Client: The target is UPF0102 protein BRD37_03100, from the Bacteroidota/Chlorobiota group.

Target sequence: MSEANERPPNERAQASGRTPKTGERGEDVAAAYLEENGWRVLDRNYRFERAELDLVCFEPAEHSEEGGVIVIVEVKARTGLGFGRPEEAVTPEKQRHVTRAATAYLHERRLENARIRFDVVSVLLGDERAPQVEHFRDAFEATG

Starting minibinder: RVRRFRNGEKDVEEMIDIFRQLYYGSPNRSKEELFEMLEEWRDRYSDSEFERMKSAIEEFPEQ

A model of the two together, with the target as the first chain:
Amino acid sequence: MSEANERPPNERAQASGRTPKTGERGEDVAAAYLEENGWRVLDRNYRFERAELDLVCFEPAEHSEEGGVIVIVEVKARTGLGFGRPEEAVTPEKQRHVTRAATAYLHERRLENARIRFDVVSVLLGDERAPQVEHFRDAFEATG
Amino acid sequence: RVRRFRNGEKDVEEMIDIFRQLYYGSPNRSKEELFEMLEEWRDRYSDSEFERMKSAIEEFPEQ
């Protein structure tokens, strides 16, 4: 049986504005950016109920006794075609869903006592230019 | 350029450092809690990688 395993759609769709791979390319860029800054990506695309955490990261502290921070990173990717989605801010509804998913993640991974923060990383993808990354630390507080 | 090639040994050392920071960053955290956390990542590592992380945690000085 031929699998519906299809790679090709992603590569073929890159020529037409927003593609199925724009979000995946954005996540890869964001993850690499954060790792080059010394962070560790612990998980990607964690789902709880109807919410999804794009990246779950650990930001180490300079001194071990301070302890690092678990950082939930929402990745917003867009292309340079002028058709970006206006998702600059995380809406209150999204904040609640992300907070609930983060709580579930911490419980599932036995990280309930870890410090947590919510960041946004914006990625502007270009065809011939290096991606442009903006990192918005502490973009919102946990609701609850 | 996107993905860095990740050597399993570097990945293990990074995780050990994370466990170290979690251990020392909370004076009430026990090694047993770290082992429970490590079990949640078991499927991501080979048996030898897992044993290496476990041994490293066992060697952390007691709090």
């Amino acid at each position: 049986m031929s699998e519906a395993n299809e790679r090709p759609p992603n590569e073929r769709a890159q020529a037409s504005g927003r593609t199925p791979k724009t979000g995946e390319r954005g996540e890869d860029v964001a993850a690499a950016y954060l790792e080059e800054n010394g962070w560790r990506v612990l998980d990607r695309n964690y789902r709880f109920e109807r919410a999804e955490l794009d990246l779950v990261c650990f930001e180490p502290a300079e001194h071990s006794e301070e302890g690092g921070v678990i950082v939930i990173v929402e990745v917003k990717a867009r292309t340079g075609l002028g058709f970006g989605r206006p998702e600059e801010a995380v809406t209150p509804e999204k904040q609640r869903h992300v907070t609930r998913a983060a709580t579930a993640y911490l419980h599932e991974r036995r990280l309930e006592n870890a410090r947590i923060r919510f960041d946004v990383v914006s990625v502007l993808l270009g065809d011939e230019r290096a991606p442009q990354v903006e990192h918005f630390r502490d973009a919102f507080e946990a609701t609850g | 350029r996107v993905r860095r090639f990740r050597n399993g040994e570097k990945d293990v050392e990074e995780m050990i450092d994370i466990f170290r920071q979690l251990y020392y960053g909370s004076p009430n955290r026990s090694k047993e809690e770290l082992f429970e956390m490590l079990e949640e990542w078991r499927d991501r590592y080979s048996d030898s990688e897992f044993e290496r992380m476990k041994s490293a945690i066992e060697e952390f000085p007691e709090q």

Consultant: All structures and outcomes here come from computation, not experiment.

Client: Is the binder mutant Met15→Asp, Gln21→Val, Trp41→Tyr predicted to improve on its parent, the starting design?

Consultant: No, it is a large step backward, with no reliable pose. In the parent, Met15 rests on the target's Arg40 and Leu42, Gln21 hydrogen-bonds to the backbone of its Ala61 and Gly68, and Trp41 lies against its Arg109. Valine's side chain cannot make those bonds, and aspartate probably suits the greasy Leu42 poorly.

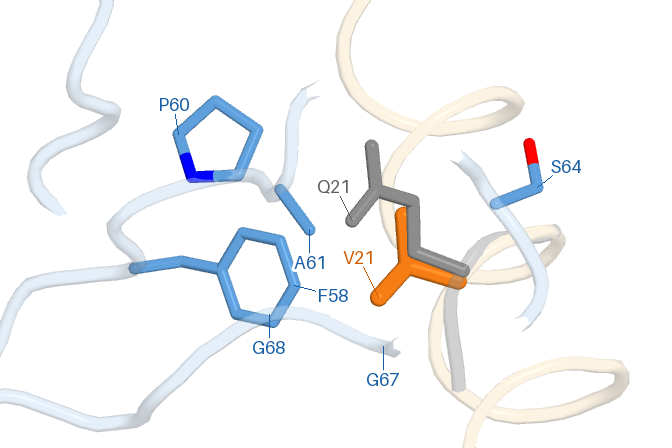
Gln21→Val on the parent's pose, with the old side chain gray, the new one orange, and target residues including Phe58, Ala61 and Gly68 blue. These views use one predicted model apiece and draw its polar contacts as dashes; a bond that most other predictions lack is treated as absent in the text.

Client: Characterise the effect of Gln21→Met, Leu22→Met and Gly25→Leu on binding.

Consultant: Very unfavourable: predicted binding suffers, and no dependable pose emerges. Along the binder's first helix, Leu22 meets target Phe58 and Leu111, while Gly25 grazes target Glu66 and Gly67. Leucine may crowd the glycine's spot, and methionine lacks Gln21's hydrogen-bonding amide.

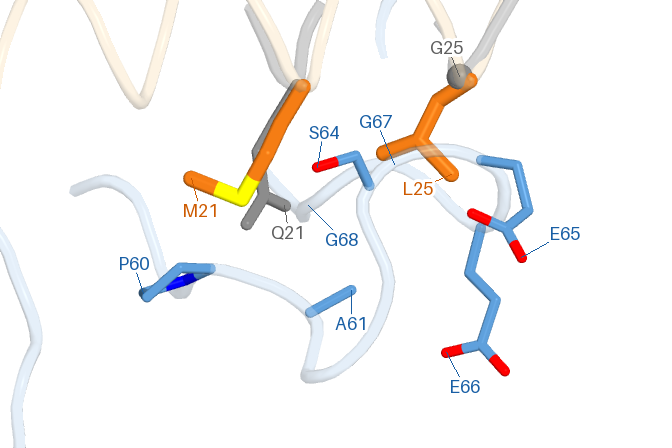
Gln21→Met and Gly25→Leu on the parent's pose, near target Ser64, Glu66 and Gly67.

Client: Would Gln21→Tyr, Leu22→Asn and Tyr24→Asp cost the binder its grip?

Consultant: Yes, its predicted grip loosens greatly, leaving the pose uncertain. Asparagine brings a polar group to the target's hydrophobic Phe58 and Leu111. Tyr24 only brushes target Ser64 and Glu65, but an aspartate there might repel that glutamate.

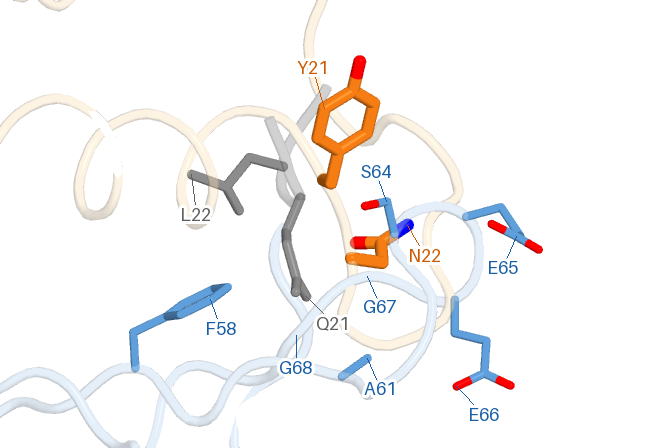
Gln21→Tyr and Leu22→Asn on the parent's pose, near target Phe58, Ser64 and Glu65.

Client: What's the binding outcome of Ile18→Val, Gln21→Phe and Trp41→Phe?

Consultant: A large predicted reduction. The swaps shrink the side chains facing target Arg40, Phe58 and Arg109 at positions 18 and 41, and remove Gln21's amide. Without a trustworthy pose, none can be singled out.

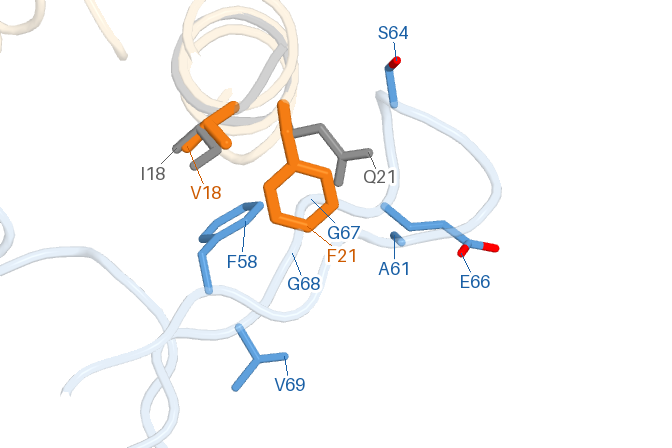
Gln21→Phe and Ile18→Val on the parent's pose, near target Phe58, Ala61 and Ser64.

Client: Are Glu36→Asp, Glu40→Ser and Trp41→Phe predicted to improve on the parent?

Consultant: Yes, greatly, and this mutant becomes the parent. On the binder's second helix, Asp36 keeps the salt bridge to target Arg110, and Phe41 still lies against target Arg109. Ser40 also stays against Arg109 and adds a hydrogen bond to it through its own backbone. Smaller side chains may let the helix settle closer, though the credit is shared.

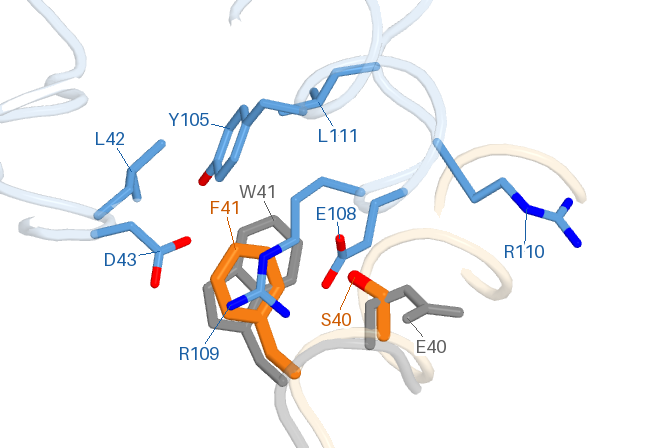
Trp41→Phe and Glu40→Ser beside target Leu42, Arg109 and Arg110.

Client: How do Leu22→Ile, Asp36→Trp and Phe41→Ile affect binding?

Consultant: Very unfavourably: modelled binding suffers. Ile22 preserves leucine's contacts, but Trp36 touches target Arg110 without a salt bridge, and both Ile41 and Ser40 let go of target Arg109. The binder shifts, and new first-helix contacts with target Ser64 and Glu65 apparently fail to compensate.

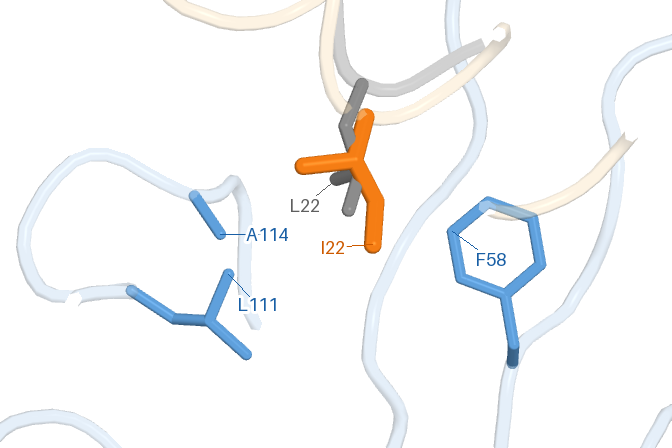
Leu22→Ile beside target Phe58, Leu111 and Ala114.

Client: Would a mutant with Glu14→Lys, Arg29→Ala and Arg44→His lose grip?

Consultant: Yes, its grip is expected to loosen. Lys14 gives up the salt bridge to target Arg40. His44 loses arginine's salt bridge to target Asp43 and its hydrogen bond to the target's Leu42 backbone. The pose moves, and these losses probably matter more than the faint contacts of binder Arg29.

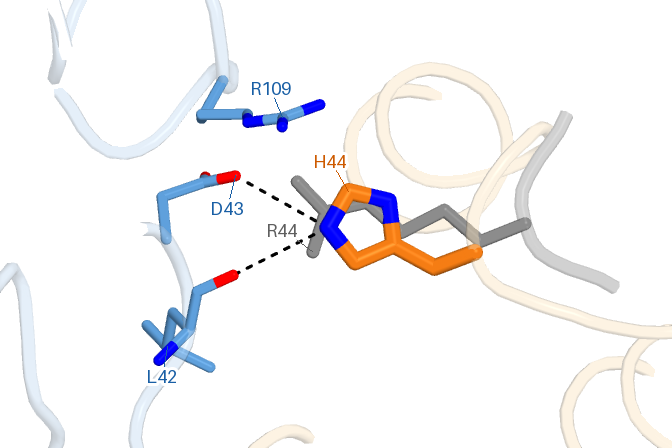
Arg44→His beside target Leu42, Asp43 and Arg109.

Client: What comes of Met15→Asp, Gln21→Tyr and Met37→Asp?

Consultant: A steep reduction in predicted binding, with no convincing pose. The methionines cover target Leu42 and Leu111, where burying carboxylates is likely costly. Tyrosine also replaces Gln21's amide, so the causes are entangled.

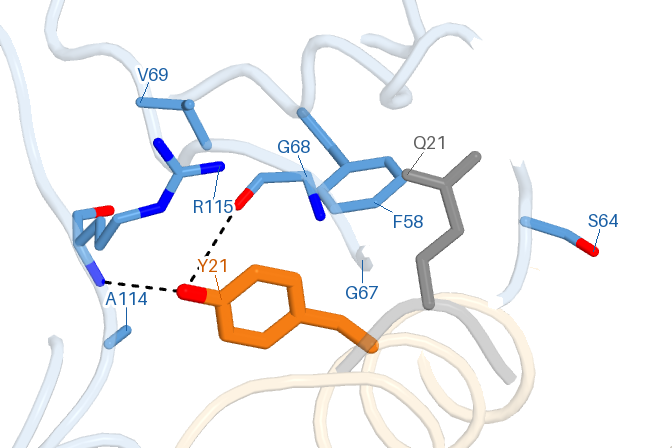
Gln21→Tyr beside target Phe58, Ser64 and Gly67.

Client: Do the predictions put Ile18→Thr, Gln21→Ile and Arg44→Asn ahead of the parent?

Consultant: No, far behind, and the placement is unresolved. Threonine makes the contact with target Phe58 more polar, isoleucine cannot copy glutamine's hydrogen bonds, and asparagine has no charge for target Asp43. Each could contribute.

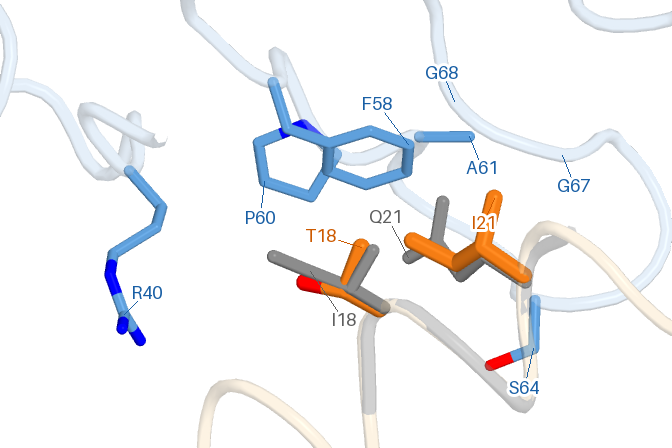
Gln21→Ile and Ile18→Thr on the parent's pose, near target Arg40, Phe58 and Ala61.

Client: Characterise the effect of Ile18→Leu, Gly25→Lys and Arg29→Asn.

Consultant: Unfavourable: computed binding suffers. Leu18 trades target Arg40 for Leu42, Lys25 leans on target Gly67, and Asn29 skims target Asn113. Binder Leu22 leaves target Phe58, while binder Met37 gains target Arg110. This mixed exchange does not clearly explain the decline.

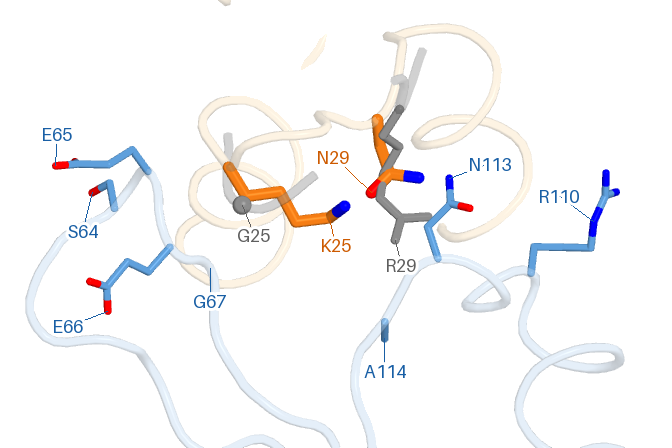
Gly25→Lys and Arg29→Asn beside target Glu66, Gly67 and Asn113.

Client: Would Arg3→His, Ile18→Val and Arg29→Asn loosen the grip?

Consultant: No, the predicted grip stays about the same, and the parent is retained. Val18 holds target Phe58 but drops Arg40, Asn29 hydrogen-bonds to target Asn113, and position 3 has no lasting contact either way. The loss and gain may cancel.

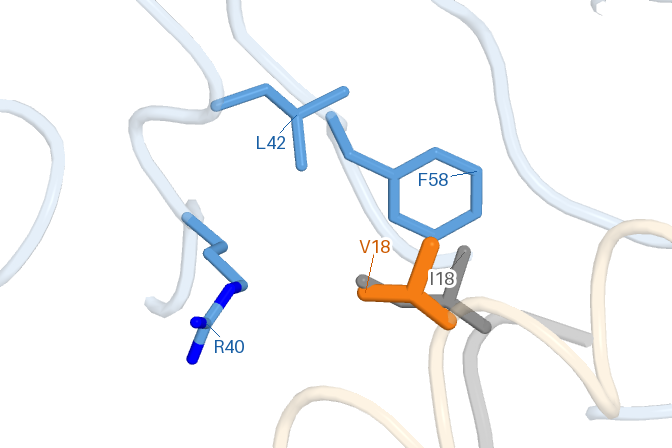
Ile18→Val beside target Arg40, Leu42 and Phe58.

Client: What's the binding outcome of Arg3→Glu, Ile18→Asp and Phe41→Asp?

Consultant: A large predicted reduction, without a credible pose. Acids might seem suited to target Arg40 and Arg109, but Ile18 and Phe41 offer those residues nonpolar packing, and Ile18 also covers target Phe58. Charge probably cannot replace that surface.

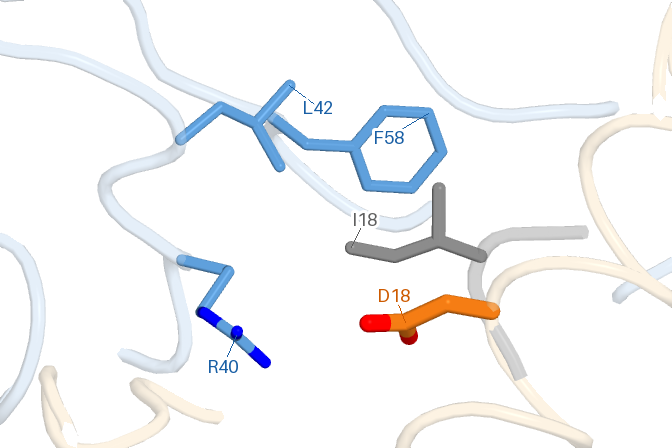
Ile18→Asp on the parent's pose, near target Arg40, Leu42 and Phe58.

Client: Is Arg3→Asn with Asp11→Tyr and Gln21→Phe a predicted improvement?

Consultant: No, a large step backward, with no settled pose. Tyrosine removes Asp11's salt bridge to target Arg40 just as phenylalanine removes Gln21's bonds to the target backbone. Losing both polar anchors may be too much.

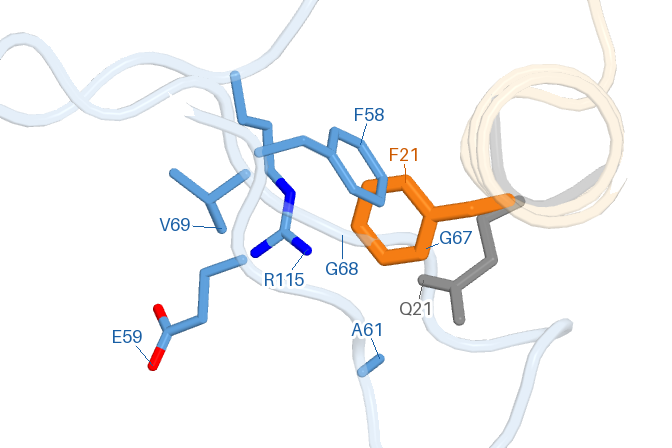
Gln21→Phe on the parent's pose, near target Phe58, Ala61 and Gly68.

Client: How would you characterise Ile18→Val, Gln21→Phe and Met37→Ile?

Consultant: Favourable: predicted binding improves, making this the parent. Phe21 forgoes glutamine's hydrogen bonds and nestles among target Phe58, Pro60, His63, Ser64 and Gly67. Val18 adds target Leu42, and Ile37 reaches target Arg110 as well as Leu111. Binder Gly25 gains a backbone-to-backbone hydrogen bond with target Ser64, though binder Leu22 leaves Phe58.

Val18, Phe21 and Phe41 fare badly together in the starting design. This mutant differs from that one only by Asp36, Ile37 and Ser40, which suggests the trio depends on how the second helix sits.

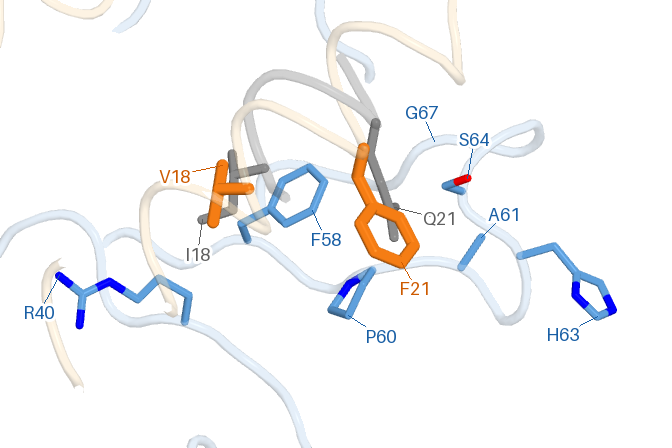
Gln21→Phe and Ile18→Val beside target Arg40, Phe58, Pro60 and His63.

Client: Would the binder lose grip with Glu14→Ile, Phe21→Pro and Tyr24→His?

Consultant: Yes, its modelled grip loosens sharply. Ile14 touches target Arg40 without pairing charges, Pro21 retains only target Phe58 and Gly67, and His24 hardly reaches target Ser64. Proline may also distort the helix: the pose shifts, Gly25 loses its hydrogen bond, and Leu22 parts from target Leu111.

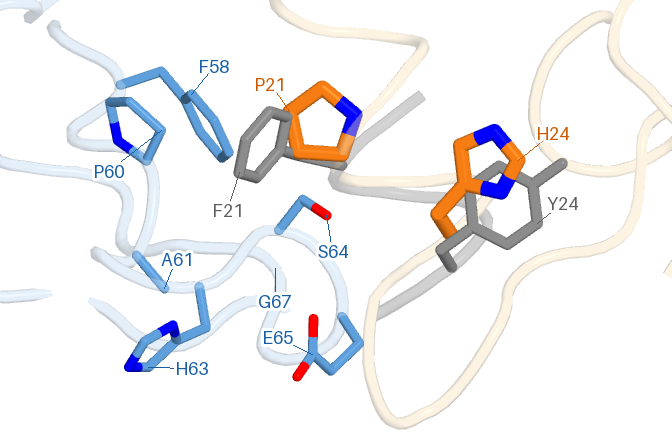
Phe21→Pro and Tyr24→His beside target Phe58, Ser64 and Glu65.

Client: What results from Asp11→Glu, Glu33→Leu and Arg44→Lys?

Consultant: A reduction in predicted binding. Lys44 preserves the bonds to target Leu42 and Asp43, and Leu33 merely grazes target Arg110. However, Glu11 loses the salt bridge to target Arg40, so length may matter as well as charge. The binder's Tyr45 and Leu22 also release target Arg40 and Leu111, respectively.

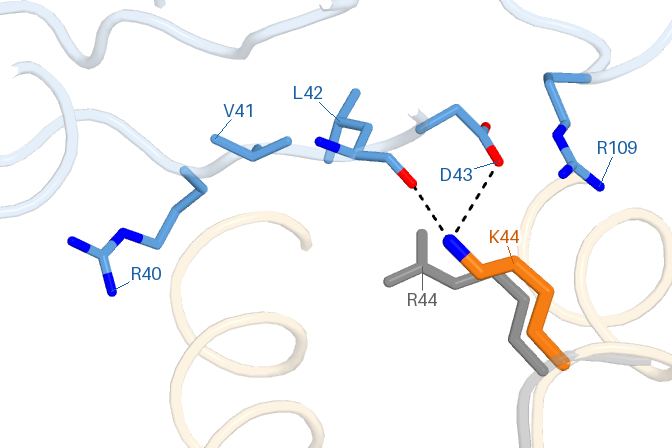
Arg44→Lys beside target Leu42, Asp43 and Arg109.

Client: Are Leu22→Tyr, Phe41→Ile and Asp43→Ser expected to beat the parent?

Consultant: No, they fall far behind, with no reliable pose. Tyrosine may be too bulky against target Leu111, and isoleucine may not span target Leu42 and Arg109 as Phe41 does. The binder's own Asp43 has only a glancing contact to lose.

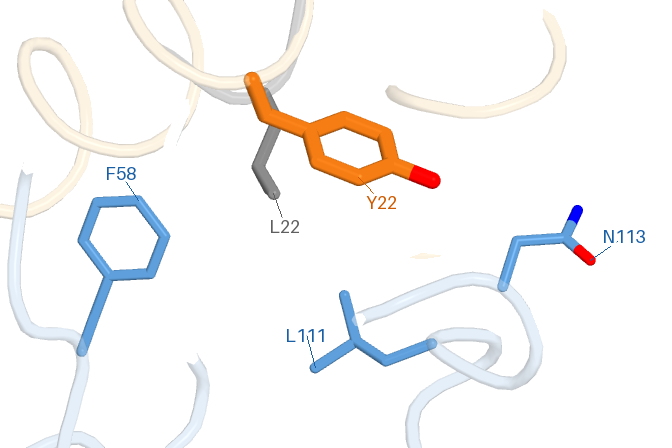
Leu22→Tyr on the parent's pose, near target Phe58, Leu111 and Asn113.

Client: Characterise the effect of Arg4→Gln, Asp36→Gln and Ile37→Glu.

Consultant: Strongly unfavourable for predicted binding, and the pose is in doubt. Arg4 has no stable target contact, so the likelier causes are neutralising Asp36, the partner of target Arg110, and placing a charge against target Leu111.

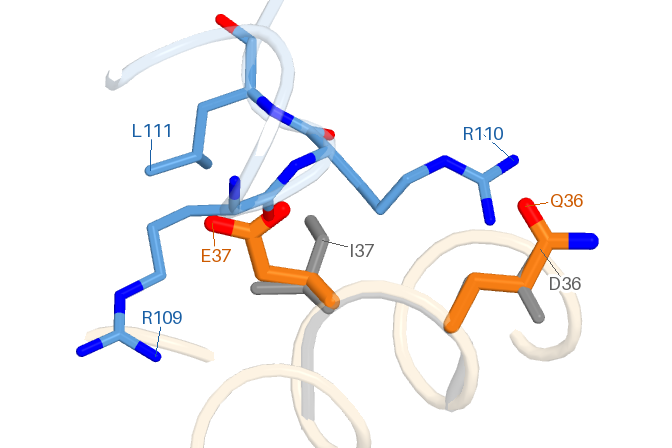
Ile37→Glu and Asp36→Gln on the parent's pose, near target Arg109, Arg110 and Leu111.

Client: Would Arg4→Lys, Phe41→Lys and Arg44→Thr weaken the grip?

Consultant: Yes, the predicted grip loosens greatly, with no clear placement. Lys41 substitutes a positive charge for a ring beside target Arg109, probably inviting repulsion, while threonine cannot form Arg44's salt bridge to target Asp43.

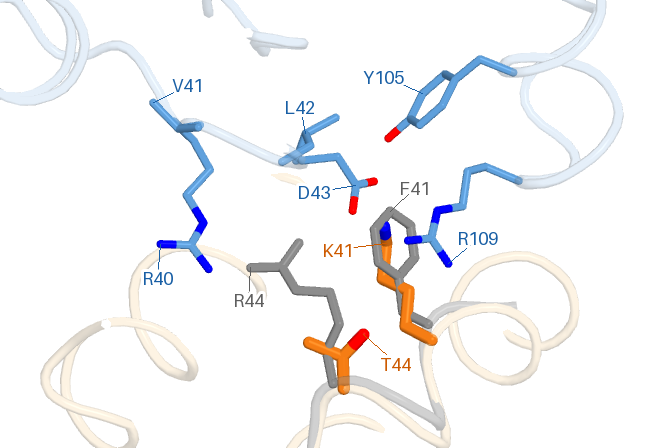
Phe41→Lys and Arg44→Thr on the parent's pose, near target Leu42, Asp43 and Arg109.

Client: Which design comes out best overall?

Consultant: The one carrying Ile18→Val, Gln21→Phe, Glu36→Asp, Met37→Ile, Glu40→Ser and Trp41→Phe. It has a confidently modelled interface and is predicted to bind far better than the start.

Final sequence: RVRRFRNGEKDVEEMIDVFRFLYYGSPNRSKEELFDILESFRDRYSDSEFERMKSAIEEFPEQ

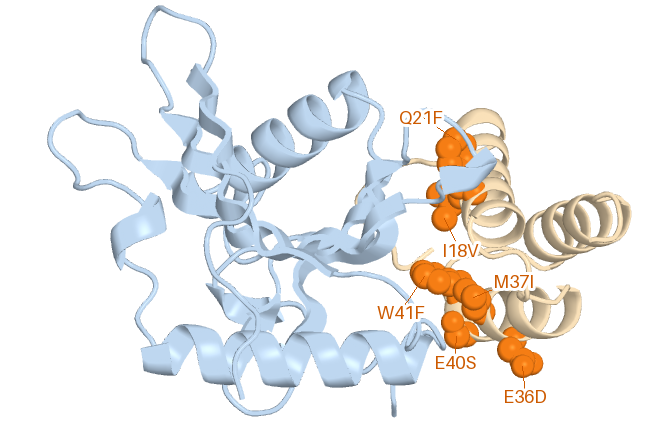
The final complex, with the target pale blue, the binder pale orange and side chains that differ from the start as orange spheres.

Client: What does this target want from a binder?

Consultant: The predictions favour a nonpolar centre over target Leu42, Phe58 and Leu111: aliphatic side chains at binder positions 15, 18, 22 and 37, and phenylalanine at 41. Position 21 takes glutamine, or phenylalanine given suitable partners elsewhere.

Around that centre, they favour binder Asp11, Glu14 and Tyr45 facing target Arg40, Asp36 facing target Arg110, and Arg44 facing target Asp43. The binder's small Gly25 and Ser40 supply backbone hydrogen bonds.

Because the swaps come in groups, individual preferences remain inferences. Still, the predictions argue against putting charges in the nonpolar centre, removing the surrounding salt bridges, or introducing proline into the first helix.